Q: Methionine recurs across one face of the copper(I)-binding protein from Gracilimonas mengyeensis, and that face is the site for a 69-residue minibinder.

The target sequence is: MIVGLTIGYTFVACSQEEKLPDVMPTLSGPEEWVRPAVKAGTSAAYFNYINELTIADTLLGVESMMAGITQVHESFKDADGMMAMKHKENVRVPAGDTLRFTQGGLHIMLMQLNEDLTEGDSVEVQLQFRQAGTFTKRLPVTSGSQ

The starting binder is: QNPNEGPMDEQDVELAYGYLVLVLEQNPGLDEAEVERRFFELLAEARRKGKSYQQFLRIFRRYIEEKKQ

Structure prediction before any mutation:
């Protein structure tokens, strides 16, 4: 077997490609983004995920190296008509359907941030699905409210 | 299980973090860094005093209403 080129694990070189942060102005109003926030603070990620499988899937968990705690929350209006949040431990996504993390809906919460998140930064979030396995989404930090 | 009448536990605190985000979403004119700093100050004080989740929400909501005036 001729696999000597696998030594080209230039992971260091790949990590030297820290090009992402300095060019993250998005091209148009962002459908996927992370709120700016301070170290030790709290942010949220917004994006869509399409279940391309022919069977239903279940989101079992989320995580990010940028946060000490990562959770899915769902916003709702309580009995007094006030907005509130509840923790969603699992989220089902029917076959071919779209899981939407949007303002006023489901949120991926990034809590106890390890550092400041400032406009132009990039954040990775890992989604752990029962069927599809781990999906990694990279998102720009922007104050792109709509 | 929601809003116990006892002092906030860790799950209550995590829900409070989510509430902060909802507030920032609904009030984009507020200074987010200032609001976040005040949120954590109020949260820490409420926990030290043994306040419940609902008591903390009322305290923080009052602060937000004052900032909106």
């Amino acid at each position: 077997m001729i696999v000597g080129l696998t030594i080209g694990y230039t992971f260091v070189a790949c990590s030297q490609e820290e090009k992402l942060p300095d060019v993250m102005p998005t091209l148009s109003g962002p459908e996927e983004w992370v709120r700016p926030a301070v170290k030790a603070g709290t942010s949220a990620a917004y994006f869509n995920y399409i279940n391309e499988l022919t069977i239903a899937d279940t989101l079992l968990g989320v995580e990010s190296m940028m946060a000490g705690i990562t959770q899915v929350h769902e916003s709702f209006k309580d009995a007094d008509g006030m907005m509130a949040m509840k923790h969603k431990e699992n989220v089902r996504v029917p076959a071919g359907d779209t899981l939407r993390f949007t303002q006023g809906g489901l949120h991926i919460m990034l809590m106890q941030l390890n550092e400041d998140l400032t406009e132009g930064d990039s954040v990775e979030v890992q989604l752990q699905f029962r069927q599809a396995g781990t999906f990694t989404k990279r998102l720009p930090v922007t104050s792109g409210s709509q | 299980q929601n809003p116990n009448e006892g002092p906030m536990d860790e799950q209550d605190v995590e829900l409070a973090y989510g509430y902060l985000v909802l507030v920032l979403e609904q009030n984009p004119g507020l200074d987010e860094a200032e609001v976040e700093r005040r949120f954590f100050e109020l949260l820490a004080e409420a926990r030290r005093k043994g306040k419940s989740y609902q008591q903390f929400l009322r305290i923080f909501r009052r602060y937000i209403e004052e900032k909106k005036q």

How do the two meet?

A: Binder helix 1 lies across the target's strands, including M83, M85, M109 and M111. Helix 2 reaches the target's stretch from R35 to T42, and helix 3 meets its M82. All the structures and binding effects here come from computation, not measurement. Each variant is built on, and compared with, the incumbent, meaning the best design so far.

Q: What does E25N do in helix 1?

A: It gives a poorer predicted binder. Binder E25 hydrogen-bonds to target Y46, H107 and the backbone of G104, and rests against Q103. With asparagine, no reliable binding arrangement emerges. The shorter, neutral side chain probably cannot span those partners.

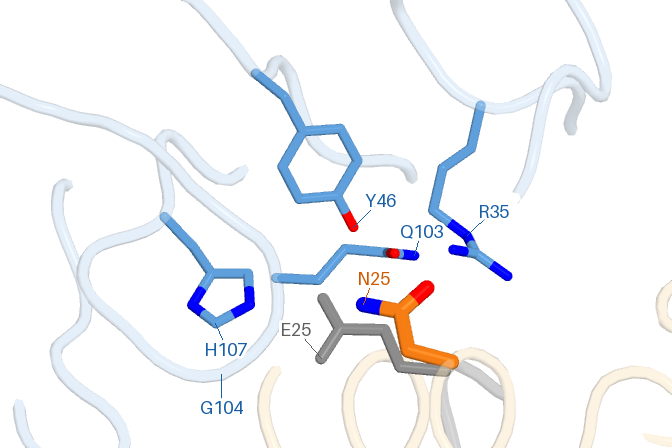
E25N laid onto the earlier pose, with the old side chain gray, the new one orange, and target R35, Y46, Q103, G104 and H107 blue. Each close-up shows one of several predicted models, with close polar atoms joined by dashes; the description keeps to bonds found in a majority of the models.

Q: And Y17F/E25Y/F40L?

A: This variant is predicted to bind more weakly. In the incumbent, Y17 lies against target M111 and F40 against target G41, while E25 makes its hydrogen bonds. The variant cannot be placed with confidence. Losing the glutamate is a plausible cause, though the three substitutions are not separated.

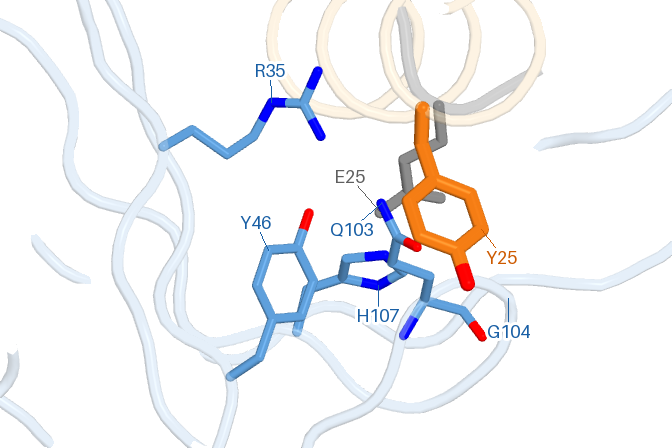
E25Y laid onto the earlier pose, near target Y46, Q103 and H107.

Q: What about E25K/E36A?

A: The pair is predicted to impair binding. It reverses the charge at binder position 25 and removes the carboxylate of E36, which hydrogen-bonds to the backbone of target T42. Either could explain why the variant finds no dependable position.

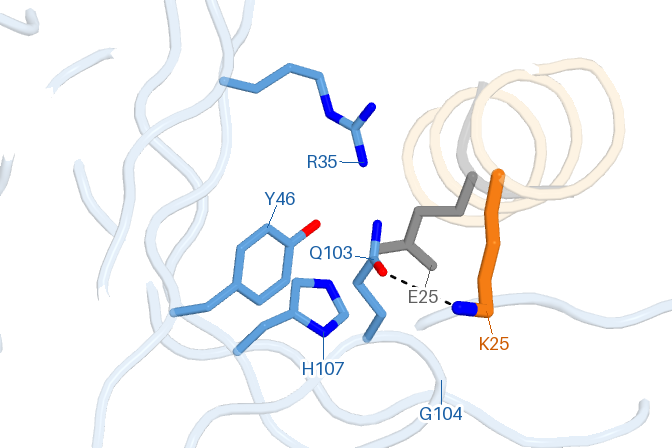
E25K with target R35, Y46, Q103 and H107.

Q: How does Y17R fare?

A: It is a far better predicted binder and becomes the incumbent. Where tyrosine only leans on target M111, arginine keeps that contact and hydrogen-bonds to target T42 and the backbone of A40. Its long stem apparently suits the methionine while its polar tip reaches the loop. Binder E14, L15 and Y19 also gain contacts with target M111, H73 and A84, respectively.

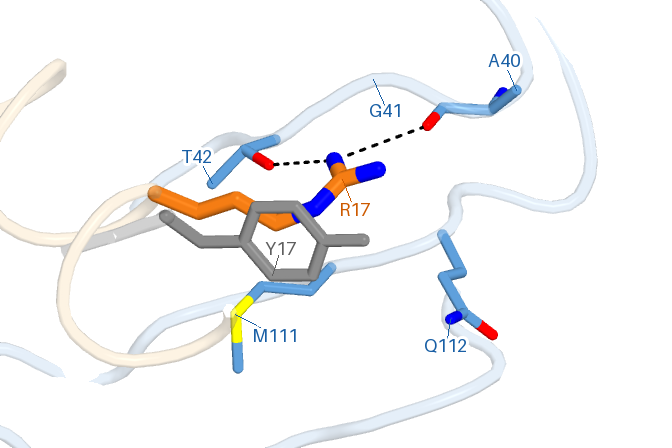
Y17R with target A40, G41, T42 and M111.

Q: With R17 in place, what does L15F do?

A: It is predicted to bind far more weakly. Binder L15 fits against target H73, K86 and H87, whereas the phenylalanine variant has no trustworthy placement. A rigid ring may be too bulky for that space.

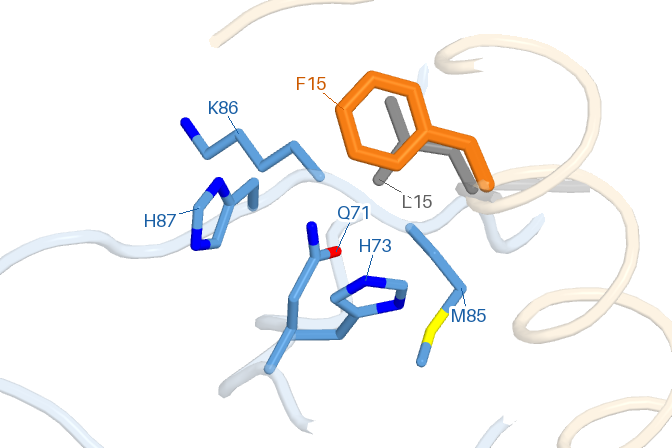
L15F beside target H73, M85, K86 and H87.

Q: And Q26R/R61H?

A: That makes a poorer predicted binder. Binder R61 forms a salt bridge with target D78, hydrogen-bonds to the M83 backbone and lies against M82; histidine keeps only the M82 contact. Binder position 26 goes from no lasting contact to grazing target M83, and binder E25 loses its bonds to target G104 and H107. The lost polar contacts may be responsible, but neither substitution is isolated.

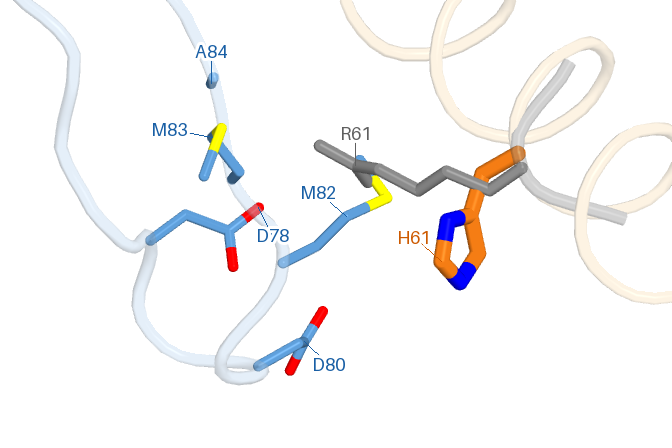
R61H with target D78, M82 and M83.

Q: What happens with R17E/E25F/R58L?

A: It is predicted to impair binding severely, and its position on the target is uncertain. Binder R58 has no regular target partner, but R17 and E25 both make hydrogen bonds. Reversing the charge of one and making the other nonpolar probably undoes two attachments at once.

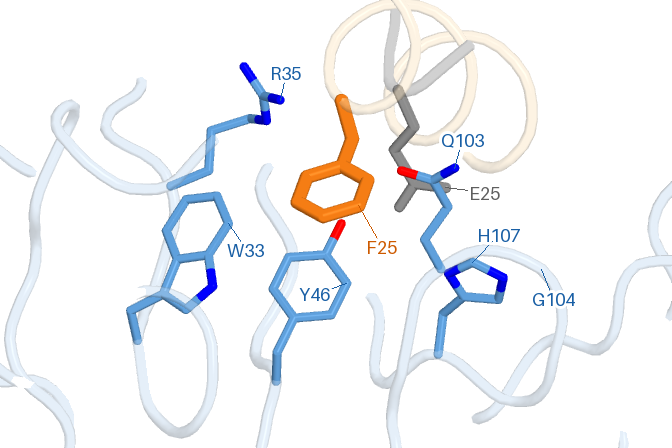
E25F among target W33, R35, Y46 and H107.

Q: How about R17K/E32D/Y53A?

A: This is a far poorer predicted binder. Lysine keeps the bond to the target's A40 backbone but loses T42 and M111. Binder D32 preserves the salt bridge to target R35, and A53 gives up the tyrosine's faint touch on target M85. The binder shifts, and its E14 leaves target I69 and Q71. Keeping the charges evidently does not preserve the interface, though no single substitution can be blamed.

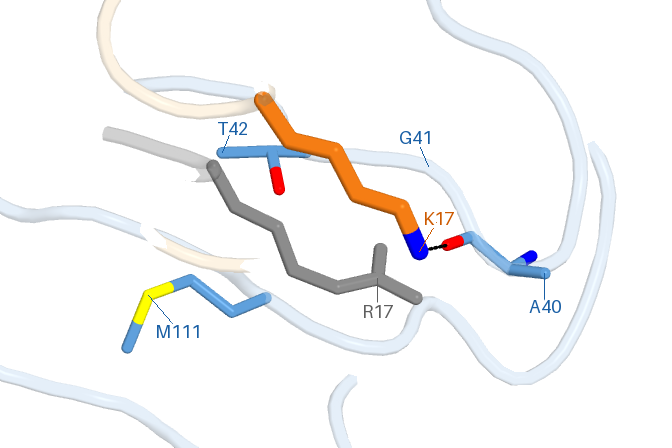
R17K with target A40, T42 and M111.

Q: What does G18Q do?

A: The variant is predicted to bind much more weakly. Binder G18 lightly brushes target H73, M85 and M109, and with glutamine there is no convincing fit. Having no side chain here probably lets the helix lie close to the strands.

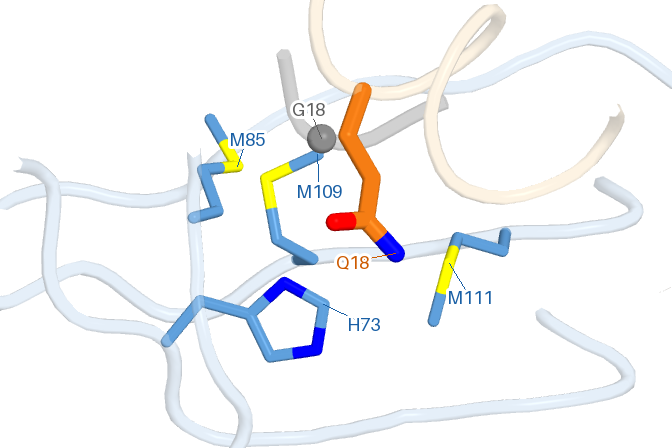
G18Q facing target H73, M85, M109 and M111.

Q: And Y19L?

A: Weaker binding is predicted. Binder Y19 rests on target A84, while leucine only skims M83, A84 and M85. Binder L22 also loses target S75 and M85, and binder R17 sits less snugly against target T42. Gains elsewhere, including a salt bridge from binder E25 to target R35, seem not to compensate.

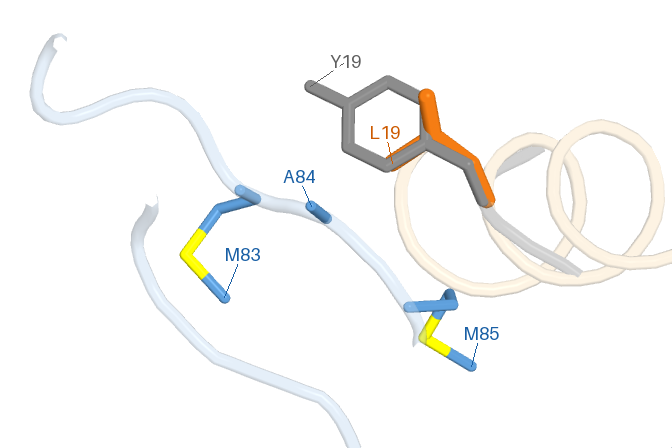
Y19L beside target M83, A84 and M85.

Q: What about R17I?

A: Isoleucine is predicted to impair binding. The arginine's contacts with target A40, T42 and M111 disappear, and the binder docks differently, with I17 against target M83 and M85. A side chain capable of hydrogen bonding may help keep this position by the loop.

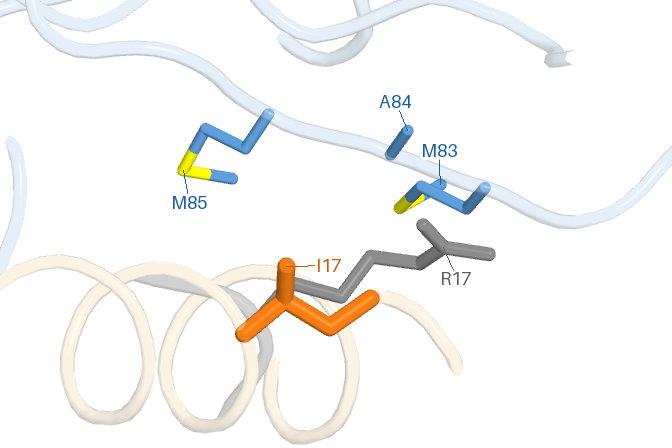
R17I with the old binder laid onto the new pose, near target M83, A84 and M85.

Q: How does R61M compare?

A: It is a poorer predicted binder. Like histidine, methionine keeps the contact with target M82 but loses the D78 salt bridge and the bond to the M83 backbone. Binder Y19 picks up a bond to that backbone, while R17 loses some packing. This suggests that arginine offers more here than a long hydrophobic stem.

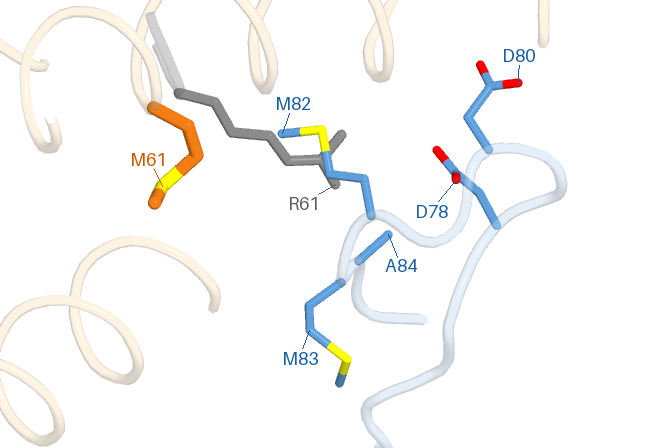
R61M with target D78, M82 and M83.

Q: What comes of Q1T/V21W?

A: Binding is predicted to be far weaker, with no well-defined complex. Binder Q1 only grazes target K86, whereas V21 sits against target M109 within the interface. Crowding by tryptophan is the likelier cause, although the two substitutions come together.

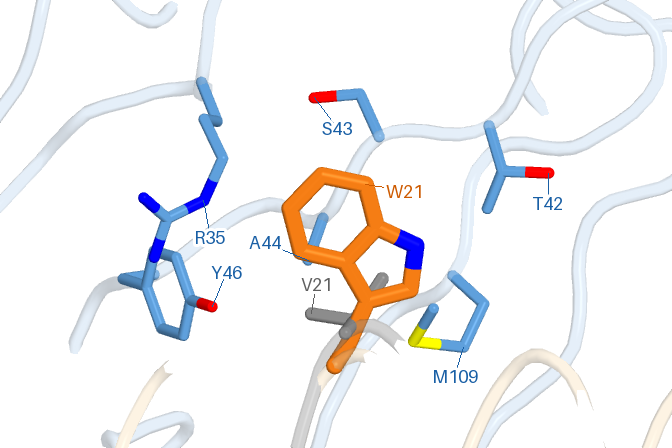
V21W among target T42, A44, Y46 and M109.

Q: And E25G?

A: It is predicted to impair binding greatly. Glycine removes the side chain that bonds to target Y46, H107 and G104, and the binder no longer has a reliable placement. Glycine also tends to loosen helices, which may be why it fares worse here.

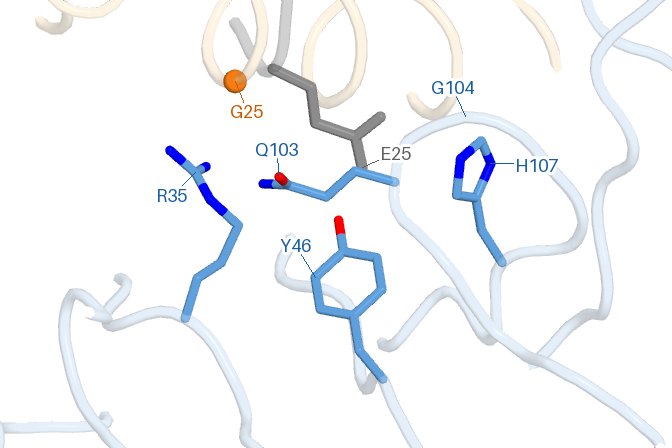
E25G with target Y46, Q103, G104 and H107.

Q: What does L22Y/E25H do?

A: The result is a much poorer predicted binder. Tyrosine keeps the leucine's contacts with target M83 and M85 but loses S75 and A84. Histidine meets target W33 and hydrogen-bonds to R35 and Q103, in place of the bonds to Y46, H107 and G104. Binder R17 also loses its bond to target A40. The new contacts appear to be an inadequate exchange.

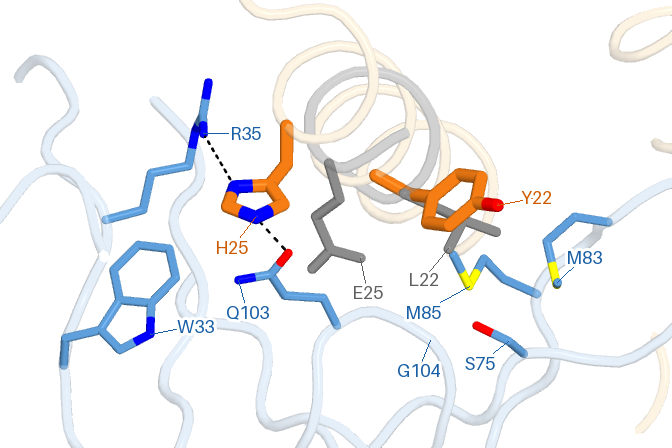
L22Y/E25H with target W33, R35, S75, M83, M85 and Q103.

Q: How about Q54R in helix 3?

A: Predicted binding is essentially unchanged, so the incumbent stays. The glutamine just reaches target D78, while arginine forms a salt bridge with it and contacts M82. Other contacts come and go, with binder E14 losing target I69 and binder L22 losing target S75, so gains and losses may cancel.

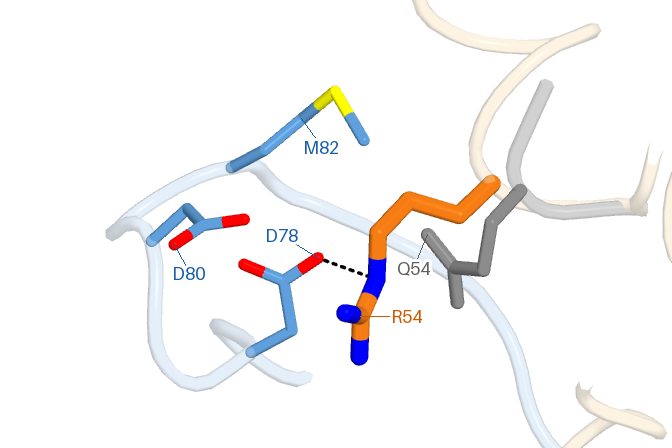
Q54R near target D78, D80 and M82.

Q: And E14F/E32D/F40L?

A: This variant is predicted to bind more tightly, and all three substitutions join R17 in the incumbent. Binder F14 covers target I69, Q71 and M111 as the glutamate does; it cannot hydrogen-bond to Q71, but binder Q11 now does. Binder D32 keeps the salt bridge to target R35, and L40 brushes target A40 and G41, where F40 has no lasting contact. Binder E36 also settles against target V38 and G41. A ring plausibly suits the isoleucine and methionine, but the credit belongs to the set.

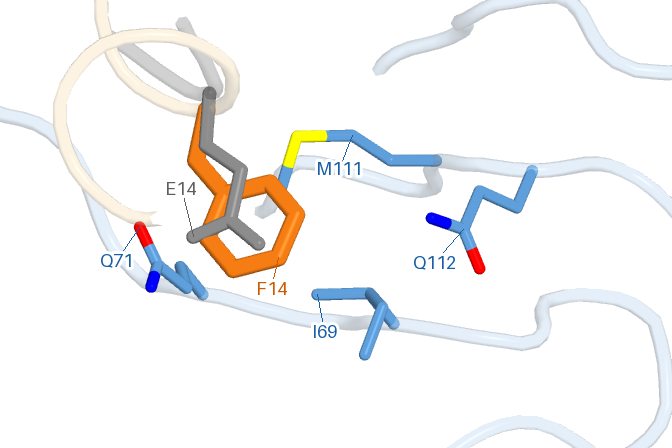
E14F with target I69, Q71, M111 and Q112.

Q: What does E36K do on that background?

A: It is predicted to bind far more weakly. Binder E36 lies against target V38 and G41 and hydrogen-bonds to the T42 backbone. Lysine finds no steady partner, and the binder sits differently. The carboxylate probably accepts a bond from a backbone amide, which lysine cannot do.

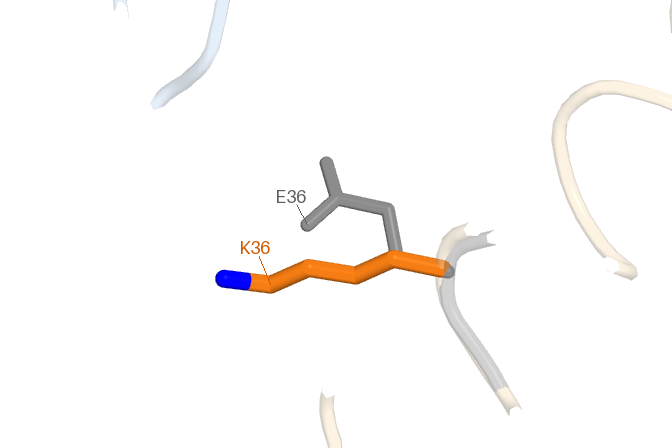
E36K with the old binder laid onto the new pose and no target residue near enough to draw.

Q: What about R17Q/E36D?

A: Together they are predicted to improve binding, and both are kept. Glutamine stays against target T42 and M111 without the arginine's hydrogen bonds, and aspartate retains the glutamate's contacts with target V38, G41 and T42. Binder V21 gains target A44 and binder L40 sits more firmly on target G41, while binder L15 loses target H73. Shorter side chains may allow a closer fit, but the contacts do not clearly explain the gain or assign it to either substitution.

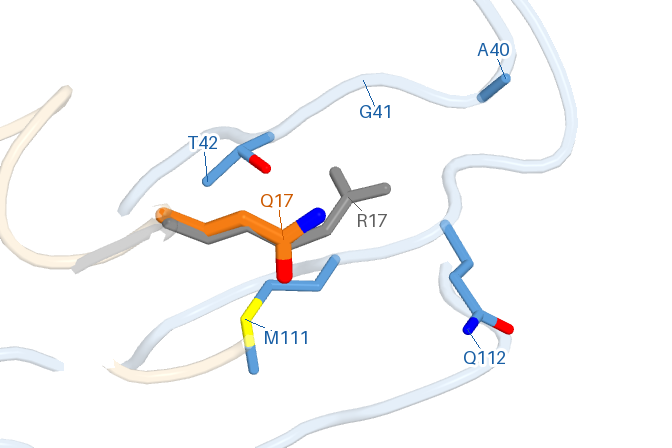
R17Q with target A40, G41, T42 and M111.

Q: Which design comes out best overall?

A: The one carrying E14F/Y17Q/E32D/E36D/F40L relative to the start. It is a far better predicted binder than the starting design, and its interface is modelled with confidence.

Its sequence is: QNPNEGPMDEQDVFLAQGYLVLVLEQNPGLDDAEVDRRFLELLAEARRKGKSYQQFLRIFRRYIEEKKQ

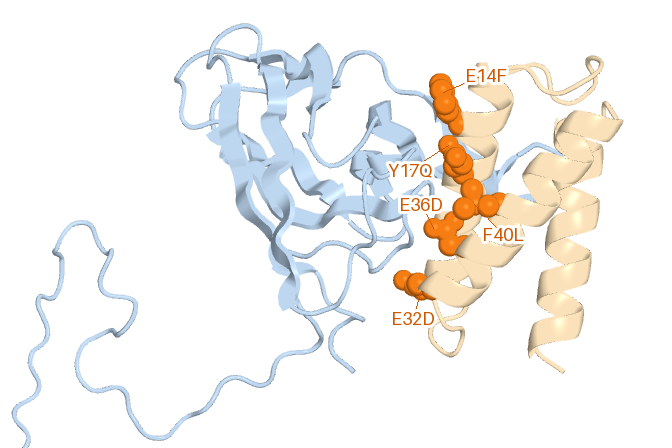
The whole final complex, with the target pale blue, the binder pale orange and the side chains that differ from the start as orange spheres.

Q: What does this target want from a binder?

A: The predictions favor a helix fitted closely to the methionine-rich strands, with binder L15, G18, V21 and L22 forming the contact face and tyrosine preferred over leucine at 19. At one end, binder F14 covers target I69 and M111, while binder Q11 bonds to target Q71. At the other, they favor glutamate at 25, reaching target Y46, H107 and G104; every variant replacing it is a poorer predicted binder.

Binder position 17 does best with a flexible, polar-tipped side chain against target T42 and M111: arginine, or glutamine when paired with D36. On helix 2, the favored design has an acid at 32 for target R35, another at 36 for the target's T42 backbone, and leucine at 40 beside the loop. On helix 3, arginine is preferred at 61, next to target M82.

The predictions argue against added bulk at binder positions 15 and 18, and probably 21, against isoleucine at 17 or lysine at 36, and against giving up the glutamate at 25.